# A minibinder against the xylose operon regulatory protein of Bremerella alba

The target is the xylose operon regulatory protein from the bacterium *Bremerella alba*, possibly only one domain of it. As the name suggests, it regulates genes for using the sugar xylose.

Target sequence: MGAGQYLPPVGVVARRPTDFIAIEDELMRQALRFIDTNLHRSISVDDVAEALLISRRKLTTEFRKHLNRTVASEIQRLRIERVRRELLGTELTVKEIALSSGFVSLRTLNDAFSRVMNCTPREYRNATLGDRRDAQ

The site combines helix surfaces with the loops beside them. Its greasy part includes the target's V45, V71, A72 and I75, with F103 and V104 in a nearby loop. Around these sit many positive charges (R56, R64, R79, R107, R115) and two acids, D46 and D111. A binder here therefore meets both oily and strongly charged ground.

The binder is a 94-residue minibinder. Its second and third helices and the loops next to them face the target.

Starting binder: SLSKFTLEFLLQNGPGADSFLDSLIENVSEDPDEETIAEAELFFFTPLSGALEPGEIVVIEDEEGNVLYEGPASAIKTPEDFLKVLKKVKKKIQ

Structure prediction before any mutation:
Amino acid sequence: MGAGQYLPPVGVVARRPTDFIAIEDELMRQALRFIDTNLHRSISVDDVAEALLISRRKLTTEFRKHLNRTVASEIQRLRIERVRRELLGTELTVKEIALSSGFVSLRTLNDAFSRVMNCTPREYRNATLGDRRDAQ
Amino acid sequence: SLSKFTLEFLLQNGPGADSFLDSLIENVSEDPDEETIAEAELFFFTPLSGALEPGEIVVIEDEEGNVLYEGPASAIKTPEDFLKVLKKVKKKIQ
């Protein structure tokens, strides 16, 4: 027993959305899995529908029904969540994270991230990691 | 048909960006649905807004290099402006 138990400075990042509502619908689980696996590249709503062998309209209806969001909005939300995790869990630059997360530029990431988080990615990383150092 | 964004946007969007643009053009209409508007705004207009600097040009071409649209990035200030461009491109393809 004792202080020897190691906990990593940045915990294991969960892949689920920050809303922890269980998704029991198999179609929705398949859609979210496809999106999660492909966040690093440009994917369209039609790409998701095609992968699930359903129509765009059926997919859009299901997302509105289960998440009250468009498919496009959920994709973008999940990208921001991934960026947030990578800011805390890696030493990649913000620019490297933007490009690996499907954003076209650092400016585009900054704009999208700030709309959701009310701060820039750099500010988020500095505030969160700075707090961890101060808590020692 | 393959539509081409400006080279700078294509390079920054990564694999599949031109296929994505084709999909959006197919789905644009006189009265686009909420999903199409969200796609245009979140995946094309928001990235495009970073290229609104003077002198940058948005070019959309077909697979043979014929120009379907060309204009300054500054002419596309809203998602609605971008959708209007795509409507024009769609009519030229048809």

Structures and outcomes here are all computed, not measured: the effects described are likely, but they remain unverified predictions of a structural model. Each mutant is built on the best design so far and compared with it. Since mutations come in pairs, an outcome belongs to the pair.

## S49→N/E53→D

Both residues sit in the loop after the third helix, and neither S49 nor E53 holds a steady contact with the target. Annotation for S49→N/E53→D: probably a better binder, by prediction. N49 now hydrogen-bonds to the target's D111, while D53 still touches nothing steadily. The polar amide of N49 suits an acid, which may help, but the whole pose also shifts. Both mutations are carried forward.

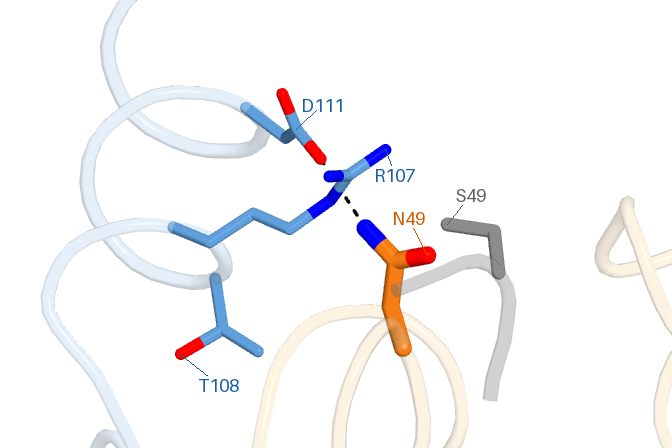
Close-up of S49→N near the target's R107, T108 and D111, with the old side chain gray, the new one orange and the target blue. Each close-up shows one of several predicted models, with close polar atoms joined by dashes; the text goes by what most predictions agree on, which may be fewer bonds.

## F45→V/G50→S

F45, on the third helix, packs on the target's D111, A112 and R115. G50, in the following loop, only grazes the target's R107. Here is the model's call for F45→V/G50→S: predicted binding is down. S50 gains a backbone hydrogen bond to R107, plus a hydrogen bond to D111 and packing against it. V45, however, has no steady contact left. Valine is smaller than phenylalanine and lacks its ring, so the lost packing probably outweighs the gains. The best design so far stays.

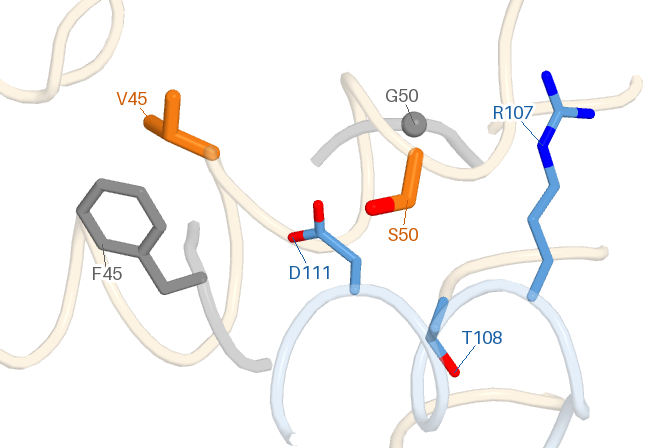
Close-up of F45→V and G50→S near the target's R107, T108 and D111, with the old binder laid onto the new pose.

## F20→S/T46→V

F20, on the second helix, packs on the target's S42, I43 and S44. T46, on the third, packs on the target's R79 and F103, and its backbone hydrogen-bonds with that of V104. F20→S/T46→V likely makes the binder a much looser one than the best design so far. S20 makes only light contact with the same three residues, and V46 just brushes D111. The pose shifts, and P15 loses its backbone hydrogen bond with the target's S42. Serine is probably too small to replace the phenylalanine ring, though the pair doesn't separate the two effects. Neither mutation is kept.

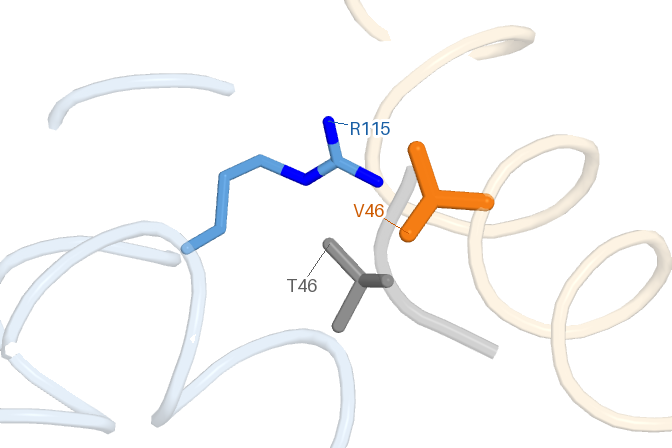
Close-up of T46→V near the target's R115, with the old binder laid onto the new pose.

## T46→V/P47→R

T46 has the contacts just described. Its neighbor P47, also on the third helix, lightly touches the target's S42 and V104. With T46→V/P47→R, predicted binding comes out far weaker than for the best design so far. The model doesn't settle on a reliable placement for this mutant, so there are no new contacts to read and the cause stays open. The best design so far is unchanged.

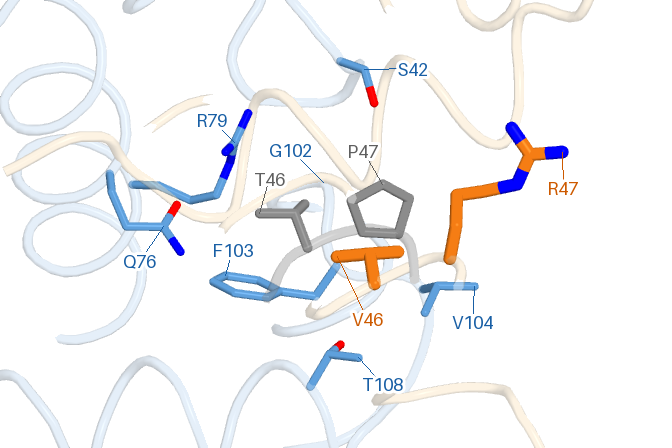
Close-up of T46→V and P47→R near the target's S42, Q76, R79, G102, F103, V104 and T108, with the mutant laid onto the earlier design's pose.

## S3→K/L42→Q

S3, in a loop near the start of the chain, has no steady contact. L42, on the third helix, packs on the target's A72, I75 and Q76. Computed S3→K/L42→Q against the best design so far: the outcome is strongly negative for binding. K3 still touches nothing steadily, and Q42 only skims A72, Q76 and R79. N49 also loses its hydrogen bond to D111. A polar amide is probably a poor replacement for leucine beside A72 and I75. Both mutations are dropped.

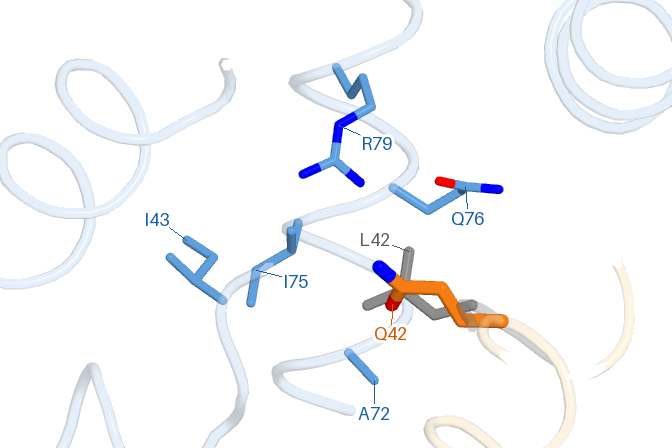
Close-up of L42→Q near the target's I43, A72, I75, Q76 and R79.

## A17→V/A38→S

A17, on the second helix, lightly touches the target's S42. A38, on the third, packs on the target's T70. Annotation for A17→V/A38→S: probably a much worse binder, by prediction. That is hard to read from the contacts. V17 touches S42 as lightly as before, and S38 keeps its packing on T70 and adds a hydrogen bond to it. T46 does lose its packing on F103, but this hardly explains so large a drop. The best design so far stays.

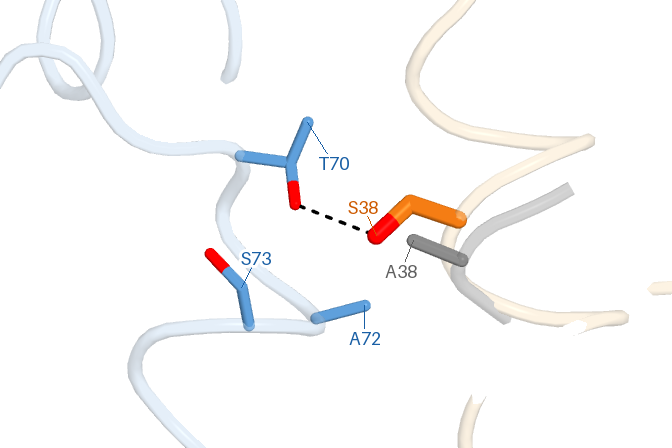
Close-up of A38→S near the target's T70, A72 and S73.

## E39→A/F45→H

E39, on the third helix, is a busy residue. It forms a salt bridge with the target's R56, hydrogen-bonds to the backbone of V45, and packs on V45 and A72. F45 packs on D111, A112 and R115. The model's call for E39→A/F45→H: predicted binding is sharply down. No trustworthy pose emerges, so the new contacts are unknown. Alanine has no charge to offer R56, which may be part of the loss; the share due to H45 can't be told. Neither mutation is kept.

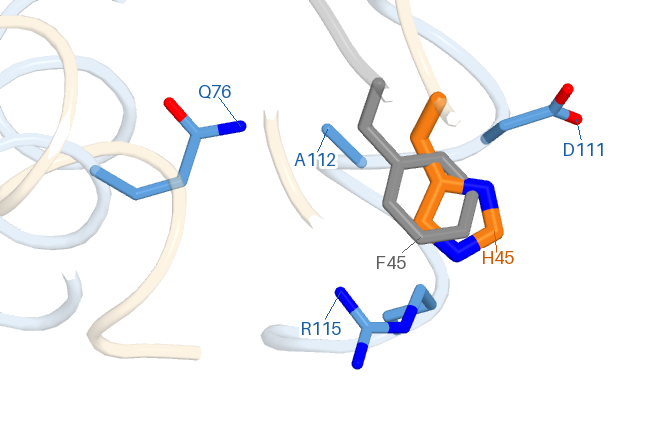
Close-up of F45→H near the target's Q76, D111, A112 and R115, with the mutant laid onto the earlier design's pose.

## N27→R/P47→N

N27, on the second helix, hydrogen-bonds to the target's D46 and packs on R56. P47, on the third, makes only light contact with S42 and V104. N27→R/P47→N likely makes the binder a tighter one than the best design so far. R27 forms a salt bridge with D46 and still packs on R56, despite the like charge there. N47 hydrogen-bonds to S42. The positive charge facing D46 is a plausible benefit, but N47 may contribute as well. Both mutations are carried forward.

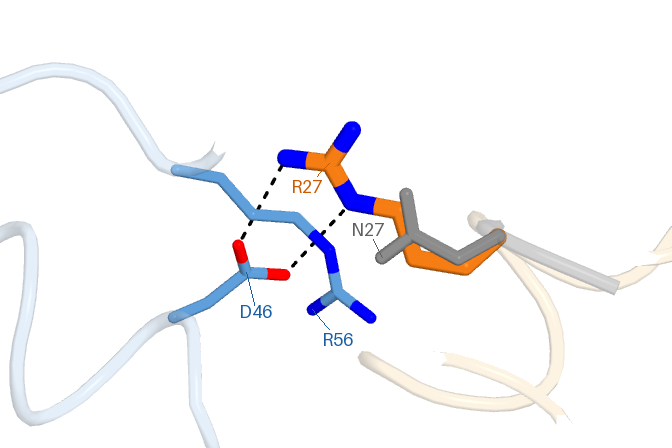
Close-up of N27→R near the target's D46 and R56.

## F45→L/A51→G

In the new best design, F45 packs steadily only on the target's R115. A51, in the loop, lightly touches V104, S105 and T108. With F45→L/A51→G, predicted binding comes out weaker than for the best design so far. L45 still packs on R115, and G51 still makes only light contacts. The clearest change is elsewhere: N49 loses its hydrogen bond to D111, which may account for some of the drop. The best design so far stays.

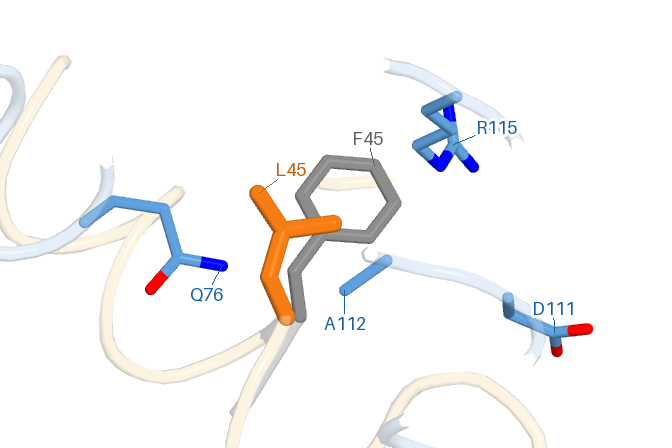
Close-up of F45→L near the target's Q76, D111, A112 and R115.

## R27→H/F45→D

R27 holds its salt bridge with the target's D46 and packs on R56, while F45 packs on R115. Computed R27→H/F45→D against the best design so far: the predicted outcome is flat for binding. H27 keeps a hydrogen bond to D46 and packs on both D46 and R56. D45 forms a salt bridge with R115. That opposite charge may roughly make up for the lost ring. With no clear gain, neither mutation is carried forward.

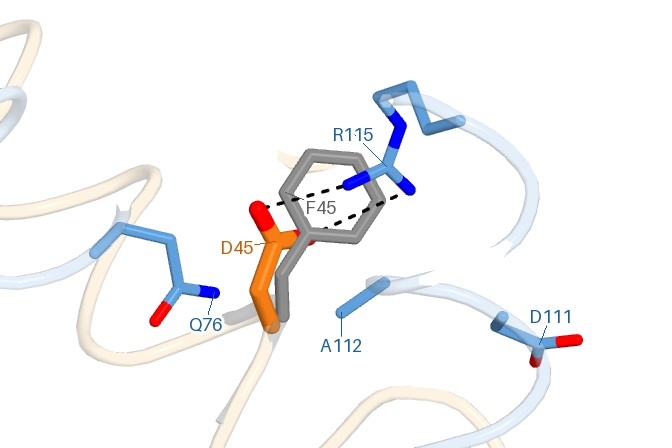
Close-up of F45→D near the target's Q76, D111, A112 and R115.

## E34→Y/L42→I

E34, on the third helix, forms a salt bridge with the target's R64 and packs on T70. L42 packs on A72, I75 and Q76. Annotation for E34→Y/L42→I: probably a much worse binder, by prediction. The modelled pose is too uncertain to show what the new residues touch. Tyrosine can't supply the negative charge that faces R64, a possible reason. Isoleucine is about as greasy as leucine, so its part is less clear. The best design so far stays.

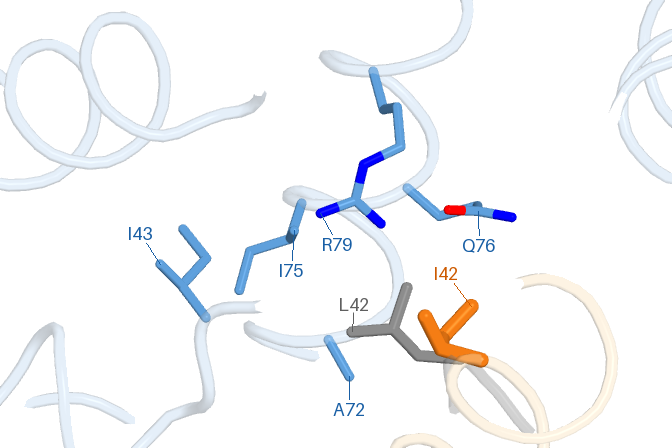
Close-up of L42→I near the target's I43, A72, I75, Q76 and R79.

## T36→I/L52→M

T36, on the third helix, hydrogen-bonds to the target's R56. L52, in the loop, grazes R107. The model's call for T36→I/L52→M: predicted binding is sharply down. I36 has no steady contact, and M52 grazes R107 as L52 did. R27 loses its salt bridge with D46, and P15 its backbone hydrogen bond with S42. Isoleucine's side chain can't hydrogen-bond to R56, which probably matters. Both mutations are dropped.

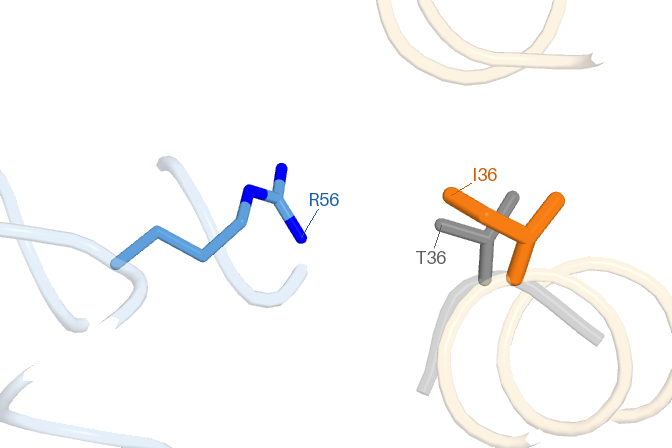
Close-up of T36→I near the target's R56.

## A17→D/N49→K

A17 lightly touches the target's S42. N49 hydrogen-bonds to D111 and packs on it. A17→D/N49→K likely makes the binder a looser one than the best design so far. D17 has no steady contact. K49 still packs on D111 and gains a backbone hydrogen bond to T108, but its side chain no longer hydrogen-bonds to D111. P15 also loses its bond with S42. Lysine's charge is opposite to that of D111, yet no salt bridge appears, so charge alone is no guide here. The best design so far stays.

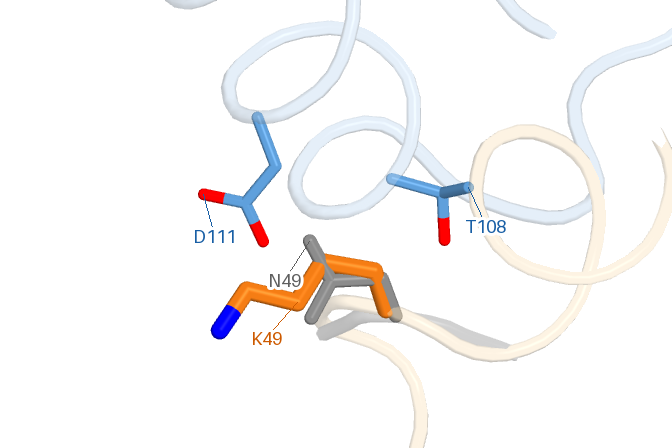
Close-up of N49→K near the target's T108 and D111.

## E35→D/F45→D

E35, on the third helix, packs on the target's V45, T60, T70 and V71, and its side chain hydrogen-bonds to the backbone of V71 and A72. F45 packs on R115. With E35→D/F45→D, predicted binding comes out far weaker than for the best design so far. D35 forms a salt bridge with R64 instead, and D45 one with R115. T36 loses R56, and E39 loses the V45 backbone. Aspartate is shorter than glutamate, so it probably can't keep E35's contacts. F45→D is also part of a flat pair, which points toward E35→D without proving it. Neither mutation is kept.

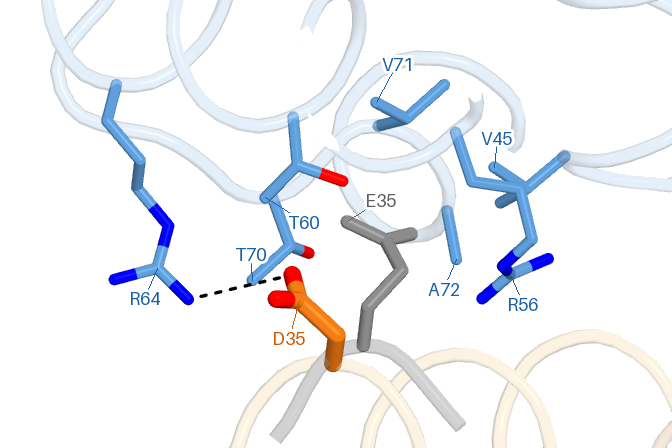
Close-up of E35→D near the target's V45, R56, T60, R64, T70, V71 and A72.

## F20→Q/E35→F

F20 packs on the target's S42, I43 and S44, and E35 has the contacts just described. Computed F20→Q/E35→F against the best design so far: the outcome is strongly negative for binding. The model can't place this mutant reliably, so its contacts stay unknown. Phenylalanine can't make the side-chain hydrogen bonds of E35, one likely cause among others. The best design so far stays.

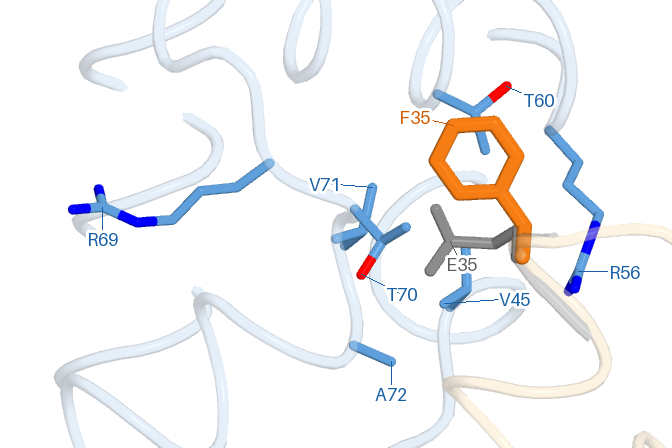
Close-up of E35→F near the target's V45, R56, T60, R69, T70, V71 and A72, with the mutant laid onto the earlier design's pose.

## G14→S/N49→S

G14, in the loop before the second helix, lightly touches the target's V104. N49 hydrogen-bonds to D111 and packs on it. Annotation for G14→S/N49→S: probably a better binder, by prediction. S14 now packs on V104. S49 keeps both contacts with D111 and adds a backbone hydrogen bond to T108, while the backbone of G50 also bonds to D111. A small polar residue at 49 seems to suit this stretch, though S14 may share the credit. Both mutations are carried forward, which returns position 49 to its original serine.

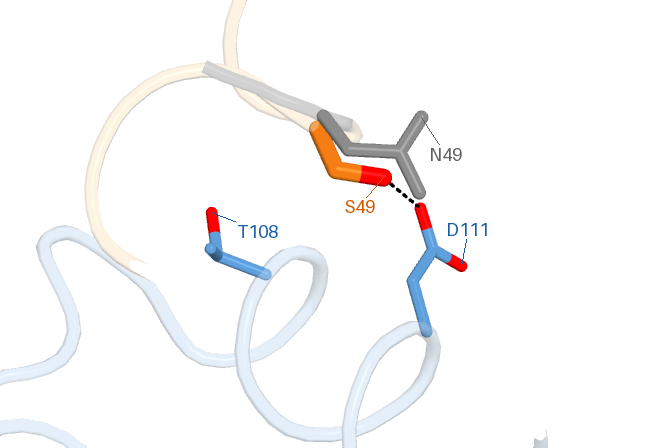
Close-up of N49→S near the target's T108 and D111.

## F20→W/T36→A

F20 packs on the target's I43 and S44, and T36 hydrogen-bonds to R56. The model's call for F20→W/T36→A: predicted binding is down. W20 packs on the same two residues, but A36 has no steady contact. E35 loses its packing on V45 and its hydrogen bond to the A72 backbone. Alanine's side chain can't hydrogen-bond to R56, a likely part of the loss. The best design so far stays.

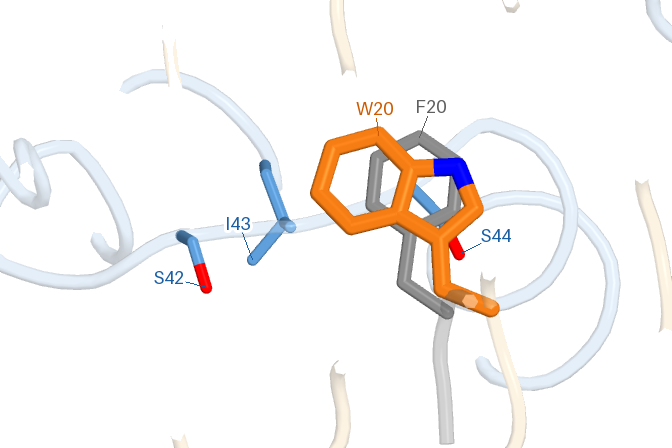
Close-up of F20→W near the target's S42, I43 and S44.

## S23→K/E39→V

S23, on the second helix, hydrogen-bonds to the target's D46. E39 holds R56, V45 and A72 as before. S23→K/E39→V likely makes the binder a much looser one than the best design so far. Again no dependable pose comes out. Valine can't form a salt bridge with R56, which may explain part of the drop; the effect of K23 can't be told. Neither mutation is kept.

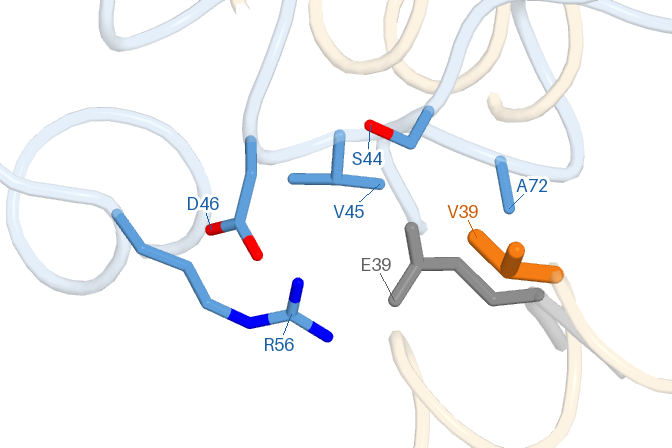
Close-up of E39→V near the target's S44, V45, D46, R56 and A72, with the mutant laid onto the earlier design's pose.

## G16→D/F20→T

G16, in the loop before the second helix, lightly touches the target's S42. F20 packs on I43 and S44. With G16→D/F20→T, predicted binding comes out far weaker than for the best design so far. D16 gains a salt bridge with the target's R41 but sits near the like charge of D47. T20 packs only on S44. P15 loses its bond with S42, and T36 its bond to R56. Threonine is probably too small to cover I43. Both mutations are dropped.

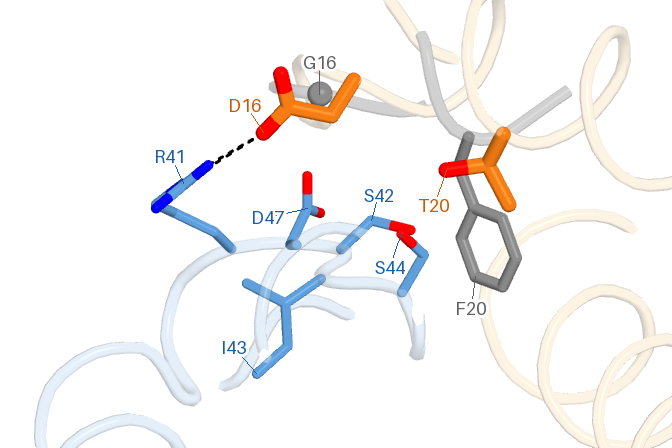
Close-up of G16→D and F20→T near the target's R41, S42, I43, S44 and D47.

## The final design

The overall best is the G14→S/N49→S mutant, which also carries N27→R, P47→N and E53→D. It is predicted to bind far better than the starting design, and the model is confident of its interface. D53 now forms a salt bridge with the target's R107.

Final binder: SLSKFTLEFLLQNSPGADSFLDSLIERVSEDPDEETIAEAELFFFTNLSGALDPGEIVVIEDEEGNVLYEGPASAIKTPEDFLKVLKKVKKKIQ

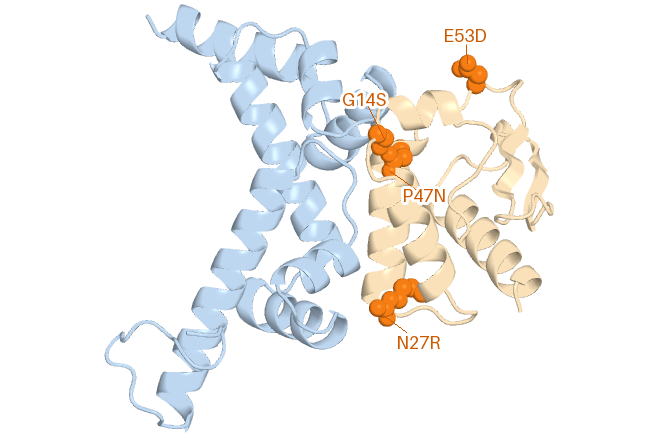
The whole final complex, with the target pale blue, the binder pale orange, and the side chains that differ from the start as orange spheres.

## What this target wants from a binder

The predictions favor a third helix that pairs acids with the target's arginines. E39 faces R56, E34 faces R64, and E35 reaches the backbone of V71 and A72. Every mutant that changes one of these is predicted to be far worse, including the one that only shortens E35 to aspartate. Each has a second mutation, so the evidence is strong for the group but not for any single residue.

Between the charges, the predictions favor leucine at 42 against A72 and I75; glutamine and isoleucine both appear in heavy losses. At 36, threonine's hydrogen bond to R56 looks worth keeping, since isoleucine and alanine both lose it. At 46, both pairs with valine fall far behind.

On the second helix, phenylalanine at 20 is favored over I43 and S44. Serine, threonine and glutamine come with large losses, and tryptophan with a smaller one. Near D46, arginine at 27 is part of a gain, and histidine is part of a flat result.

Position 45 is more forgiving. Phenylalanine remains the choice, valine and leucine come with losses, and aspartate can pair with R115. At the loop by D111, the predictions favor a small polar residue at 49: asparagine and serine each arrive in a gain, lysine in a loss. Asparagine at 47 and serine at 14 also arrive with gains, but neither has been tested alone.

The main things to avoid are removing the third helix's acids, putting small or polar residues in place of F20, and trusting a new contact by itself. Several mutants gain a hydrogen bond or salt bridge and are still predicted to bind worse.